User: The target is a type II toxin-antitoxin system RelE/ParE family toxin from Methanococcus.

Target sequence: MEIEEFLEIIKTLSKTNYELTEHFVHRLEERNFKFDELYNIIKTKKCKGIINQNSDTFKLYYEYDSKKDIILVIAYRFNKFYFISPIPQDSKRRTKHE

Starting minibinder: MTLDEALRIARSKFREALERKGKSQGEIEKYMGMLNEKSEQIARAAEKVEKVEPEFDYDLEEETVIIRVNGKKVLFIDLKKGTVTASLNMSANQ

Predicted starting complex, target first:
Amino acid sequence: MEIEEFLEIIKTLSKTNYELTEHFVHRLEERNFKFDELYNIIKTKKCKGIINQNSDTFKLYYEYDSKKDIILVIAYRFNKFYFISPIPQDSKRRTKHE
Amino acid sequence: MTLDEALRIARSKFREALERKGKSQGEIEKYMGMLNEKSEQIARAAEKVEKVEPEFDYDLEEETVIIRVNGKKVLFIDLKKGTVTASLNMSANQ
Repeated sequence: MEIEEFLEIIKTLSKTNYELTEHFVHRLEERNFKFDELYNIIKTKKCKGIINQNSDTFKLYYEYDSKKDIILVIAYRFNKFYFISPIPQDSKRRTKHE
Repeated sequence: MTLDEALRIARSKFREALERKGKSQGEIEKYMGMLNEKSEQIARAAEKVEKVEPEFDYDLEEETVIIRVNGKKVLFIDLKKGTVTASLNMSANQ
């Protein structure tokens, strides 16, 4: 799946077409995130950027708050979104062009 | 994705950006020619690297494209300015 296809298909995220991996749930608990909050971010905020390294897994960047972005590592397989990892990141790091 | 795929998408995004800026066909071909040359140099440099792990990074807010090979930035495109910067440094010793 190409990057542009993924940017369109993530808009179809609903309460019925996702699964959370065990790793994702563990990371939510460690970071004291609630999935409903991250779900609402995807549904309501503009995607700031996308990274792809392999064919079916993407990193999406969203604003979390004024100081942090949230990177969501998501795979799309068999018509479902698999949430693999939530990664908080300092928002200044996103704009560095080393 | 493969390095060739990453470079193809980068060229596509650059052409789209030039078209949105209203560049003439002649200007577009000039800028695309420069990017195509850098693209070829990057691909040839990658042939000398034992393991090629490419990453395509598209910033929708800043309108930039970055391609990294083995963690090294080899291509940077500023889609707003219409500029391209390339580096052939992909050495595992870096």

Model: All structures and binding outcomes here are computational estimates, and none has been measured.

User: What does F56→I do to the binder?

Model: The modelled interface improves, making this the working design. Position 56, on strand 1, keeps its backbone hydrogen bond to target N52, while binder Y58 takes over the packing against target I3. A few contacts disappear elsewhere, but a smaller, beta-branched side chain may suit this strand.

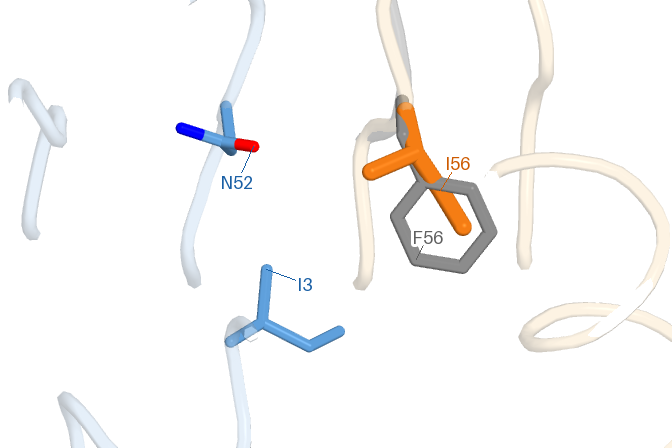
F56→I beside target I3 and N52, with the old side chain gray, the new one orange and target residues blue. The close-ups each come from a single predicted structure, whose polar contacts are dashed; the text counts only contacts that most of the models share.

User: What about I9→N + E16→R?

Model: The pair ranks higher and is carried forward. On helix 1, position 9 trades packing against target I3 for hydrogen bonds to target E2 and E4. Position 16 has no stable contact either way, though arginine may ease repulsion near E4. Neither mutation can be credited alone.

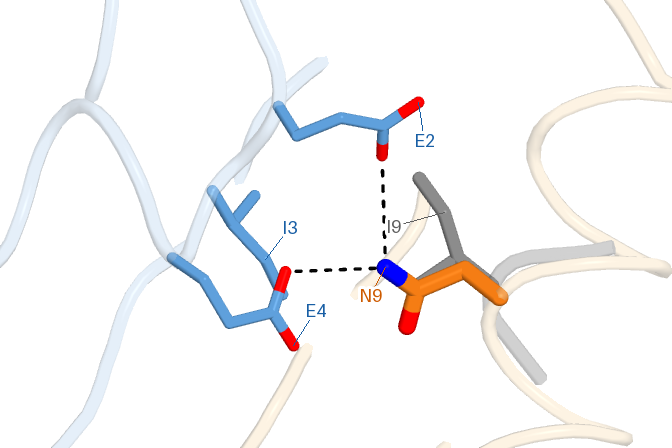
I9→N beside target E2, I3 and E4.

User: And D57→E?

Model: It is a poorer predicted binder. This strand 1 residue still rests against target I51 but loses its salt bridge to target R94, and binder E61 loses one to target K48. The longer side chain probably places the same charge less favorably.

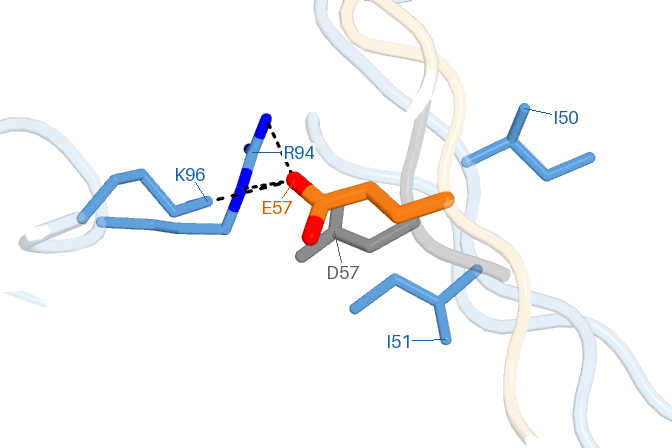
D57→E with target I50, I51, R94 and K96.

User: How does K13→H fare?

Model: It ranks lower. On helix 1, lysine's salt bridge to target E4 gives way to histidine packing. Binder R16 now pairs with E4, but binder N9 loses its hydrogen bond there, apparently an unfavorable exchange.

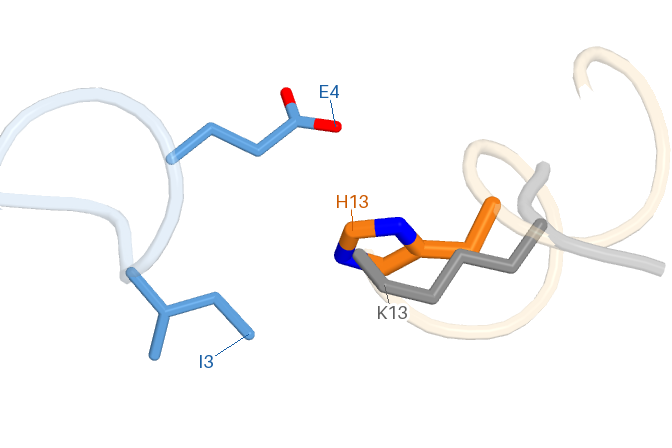
K13→H near target I3 and E4.

User: What happens with Q25→E?

Model: The prediction is about the same, so Q25 stays. Neither side chain at this helix 2 position makes a lasting contact with the target.

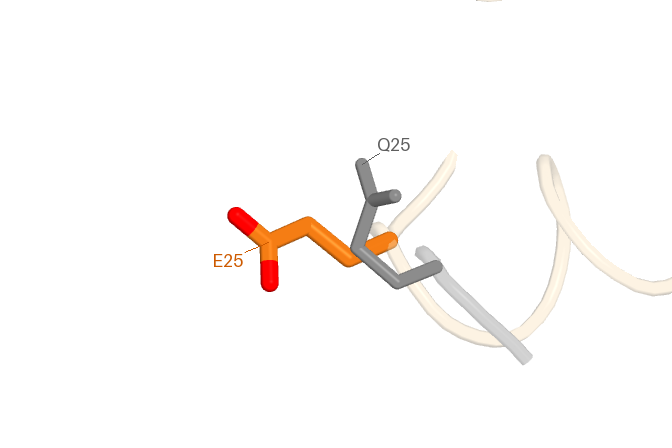
Q25→E, with no target residue close enough to draw.

User: And Y58→L + L60→V?

Model: This brings a large predicted loss. Y58 on strand 1 normally lies against target I3 and I50, and L60 in the following loop against target L7, C47 and K48. The variant cannot be placed reliably, so its contacts are unknown. Smaller side chains may leave this largely hydrophobic patch underfilled.

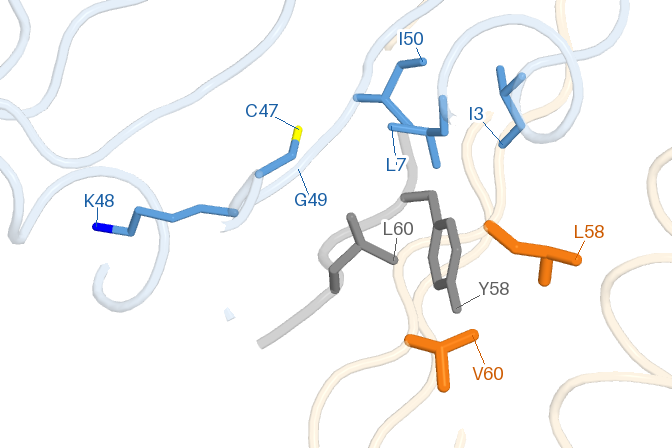
Y58→L + L60→V laid onto the working design's pose, with target I3, L7, C47, K48, G49 and I50.

User: What about L60→R alone?

Model: The modelled interface deteriorates sharply. Arginine keeps the contacts with target K48 and hydrogen-bonds to the backbone of target C47, but leucine's packing against L7 and C47 is gone. A charged group seems a poor substitute for that nonpolar contact.

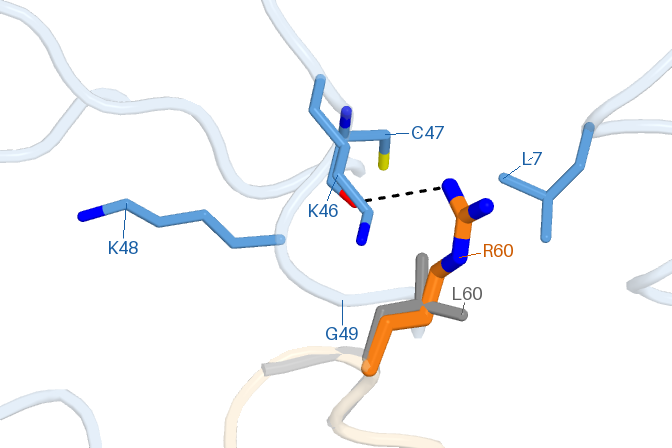
L60→R among target L7, K46, C47, K48 and G49.

User: How does K13→I + D57→E + E62→K compare?

Model: It gives a predicted gain and becomes the working design. Binder I13 packs against target E4 in place of the salt bridge, and binder N9 exchanges its hydrogen bond to E4 for one to the backbone of target I3. E57 again keeps target I51 but loses R94, while loop residue 62, previously without a stable contact, grazes target T95 and E98. Since D57→E alone ranks lower, the benefit presumably comes from the other mutations or the combination.

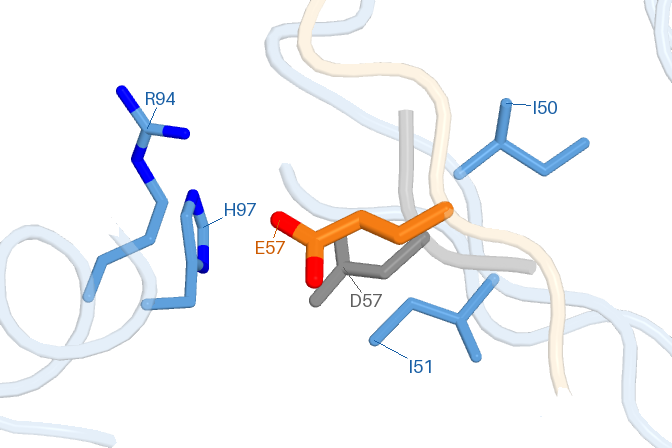
D57→E with target I50, I51, R94 and H97.

User: What does the reversal I56→F do here?

Model: It ranks lower. Phenylalanine keeps the contact with target I3 and the backbone bond to target N52, but no longer packs against N52. Binder D59 also loses its salt bridge to target R94. The predictions thus prefer isoleucine in both backgrounds.

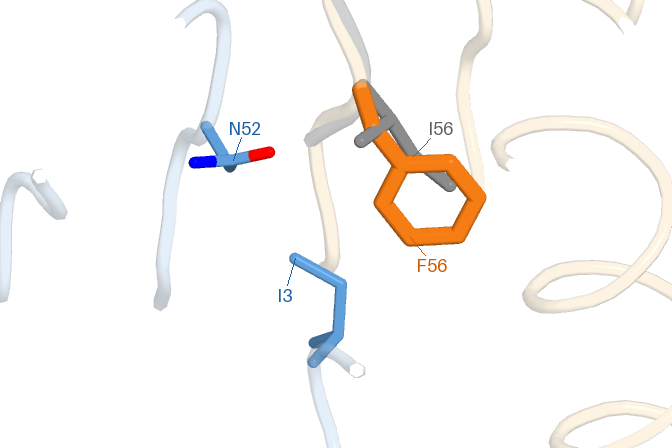
I56→F beside target I3 and N52.

User: And E61→D?

Model: The ranking barely moves, and E61 stays. This loop position retains its backbone bond and packing with target K48. A new salt bridge to target K46 may offset those that binder positions 59 and 61 lose with target R94.

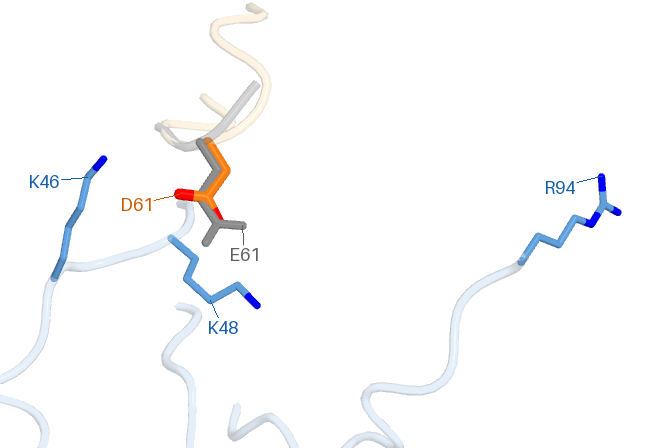
E61→D with target K46, K48 and R94.

User: What about L60→W + E61→W?

Model: That is a far poorer predicted binder. Both original loop residues form backbone bonds with target K48, whereas the variant has no dependable placement. Two bulky rings may crowd the loop, though their effects cannot be separated.

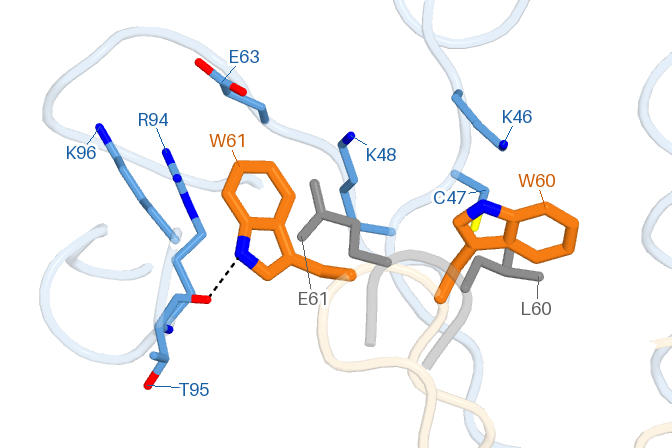
L60→W + E61→W with target residues including C47, K48 and R94.

User: How does N9→Y fare?

Model: It ranks far lower. Tyrosine still touches target E2 but lacks asparagine's hydrogen bond to the backbone of target I3, and binder I56 stops packing against target N52. The ring may be too large for this spot.

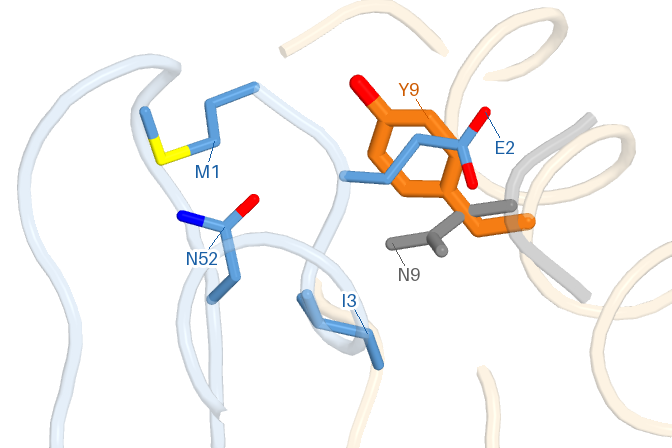
N9→Y near target M1, E2, I3 and N52.

User: And K62→L?

Model: Predicted binding is essentially unchanged, so K62 remains. Lysine only brushes target T95 and E98, and leucine has no consistent partner, suggesting that this position contributes little.

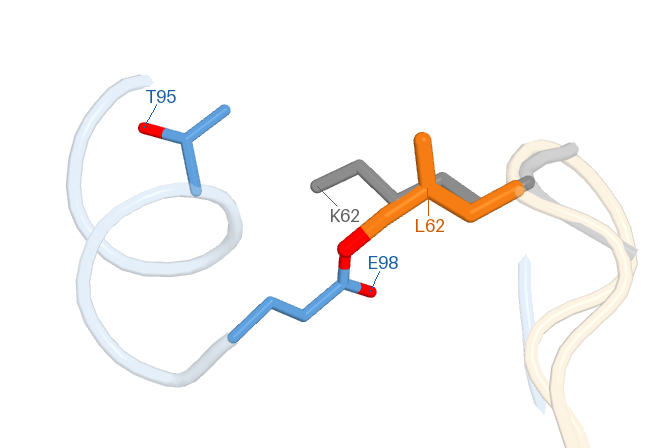
K62→L near target T95 and E98.

User: What comes of N9→K + Y31→K + Y58→F?

Model: The modelled interface deteriorates. K9 hydrogen-bonds to target N52 and the backbone of target M1 instead of I3. Position 31, on helix 2, has no stable contact before or after. F58 keeps target I3 and the backbone bond to target I50, while its other packing shifts from E4 to I50. These contacts do not single out a cause.

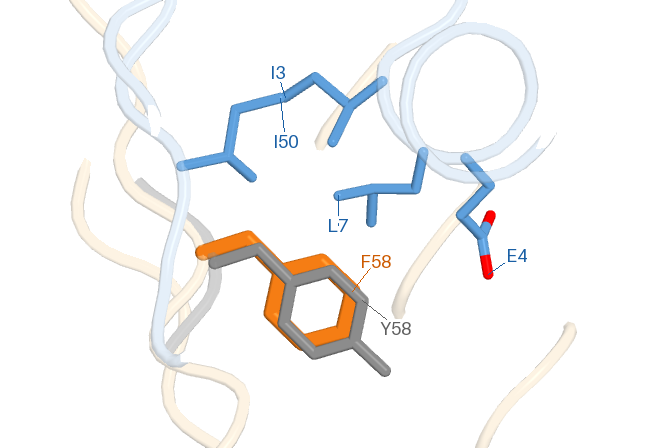
Y58→F with target I3, E4, L7 and I50.

User: And N9→K + I56→M?

Model: The predicted loss is large. K9 gains a salt bridge to target E2 but again swaps its bond to the I3 backbone for one to target M1. M56 keeps its backbone bond to target N52 without packing there, and binder I13 loses target E4. The new charge pair apparently cannot compensate, and either mutation could be responsible.

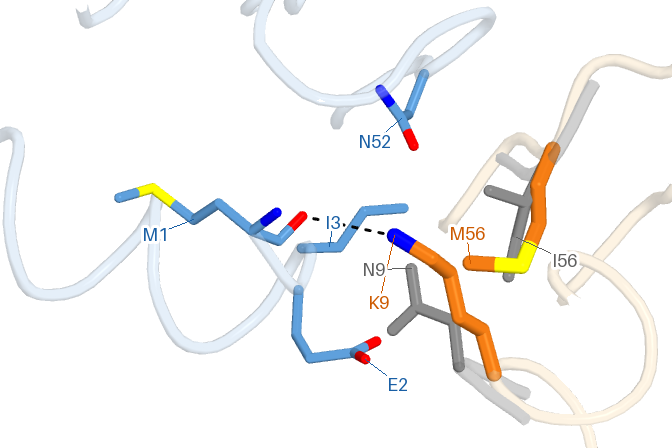
N9→K + I56→M beside target M1, E2, I3 and N52.

User: What about R16→K + I56→M + E61→D?

Model: This variant ranks lower. K16 preserves the salt bridge that arginine now makes to target E4, M56 loses packing against target N52, and D61 loses the bridge to target R94. Because E61→D alone is about neutral, methionine is a plausible cause, though it is not isolated.

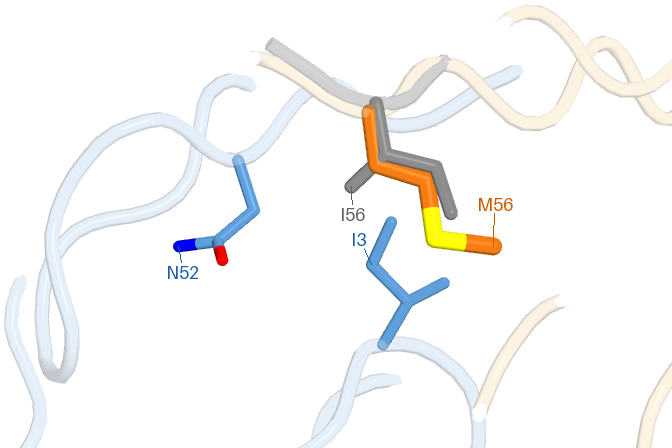
I56→M beside target I3 and N52.

User: What does N9→E do?

Model: It makes a poorer predicted binder. Glutamate retains the hydrogen bond to the backbone of target I3 and adds one to that of E4, but puts a negative charge near target E2. Binder I56 also loses its packing against target N52. Repulsion may outweigh the added bond.

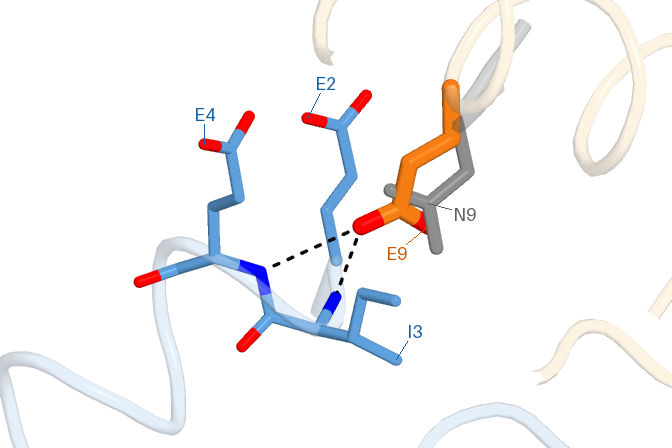
N9→E with target E2, I3 and E4.

User: And I13→N?

Model: The modelled interface deteriorates greatly. Asparagine still lies against target E4, but binder N9 loses its bond to the target I3 backbone, and binder M1 loses target Q53. Asparagine's low helix propensity may unsettle helix 1, since its own contact does not explain the drop.

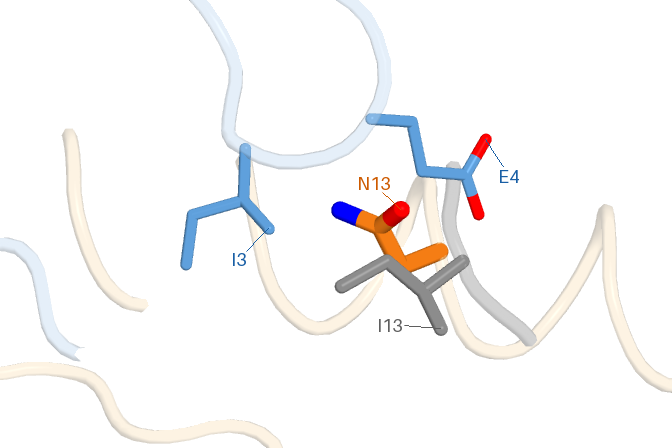
I13→N near target I3 and E4.

User: Which design is best overall?

Model: The working design with I9→N + K13→I + E16→R + F56→I + D57→E + E62→K ranks far higher than the start, and its interface is predicted with confidence.

Final sequence: MTLDEALRNARSIFRRALERKGKSQGEIEKYMGMLNEKSEQIARAAEKVEKVEPEIEYDLEKETVIIRVNGKKVLFIDLKKGTVTASLNMSANQ

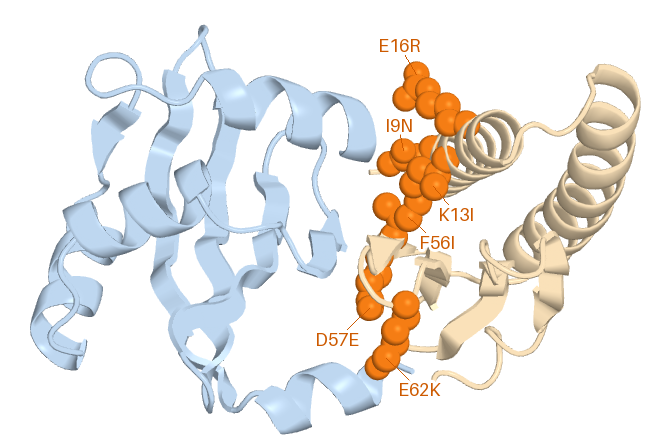
The whole complex, with the target pale blue, the binder pale orange and side chains that differ from the start as orange spheres.

User: What does this target want from a binder?

Model: The predictions favor a strand and loop whose backbone pairs with the target's: binder 56 with N52, 58 with I50, and 60 and 61 with K48. Isoleucine is preferred at 56 and leucine at 60, covering target I3, L7 and C47. Tyrosine at 58 adds packing, though it is never varied alone.

On helix 1, they favor a small, neutral hydrogen-bonding asparagine at 9 and isoleucine over asparagine at 13. In the best model, binder R16 and R20 pair with target E4, and binder D59 and E61 with target R94. Binder positions 25 and 62 tolerate the substitutions tried, as does 61 with a shorter acid.

The predictions argue against tyrosine or a charged residue at 9, histidine or asparagine at 13, phenylalanine and possibly methionine at 56, and arginine at 60. They also disfavor shrinking 58 and 60 together or putting bulky rings at both 60 and 61.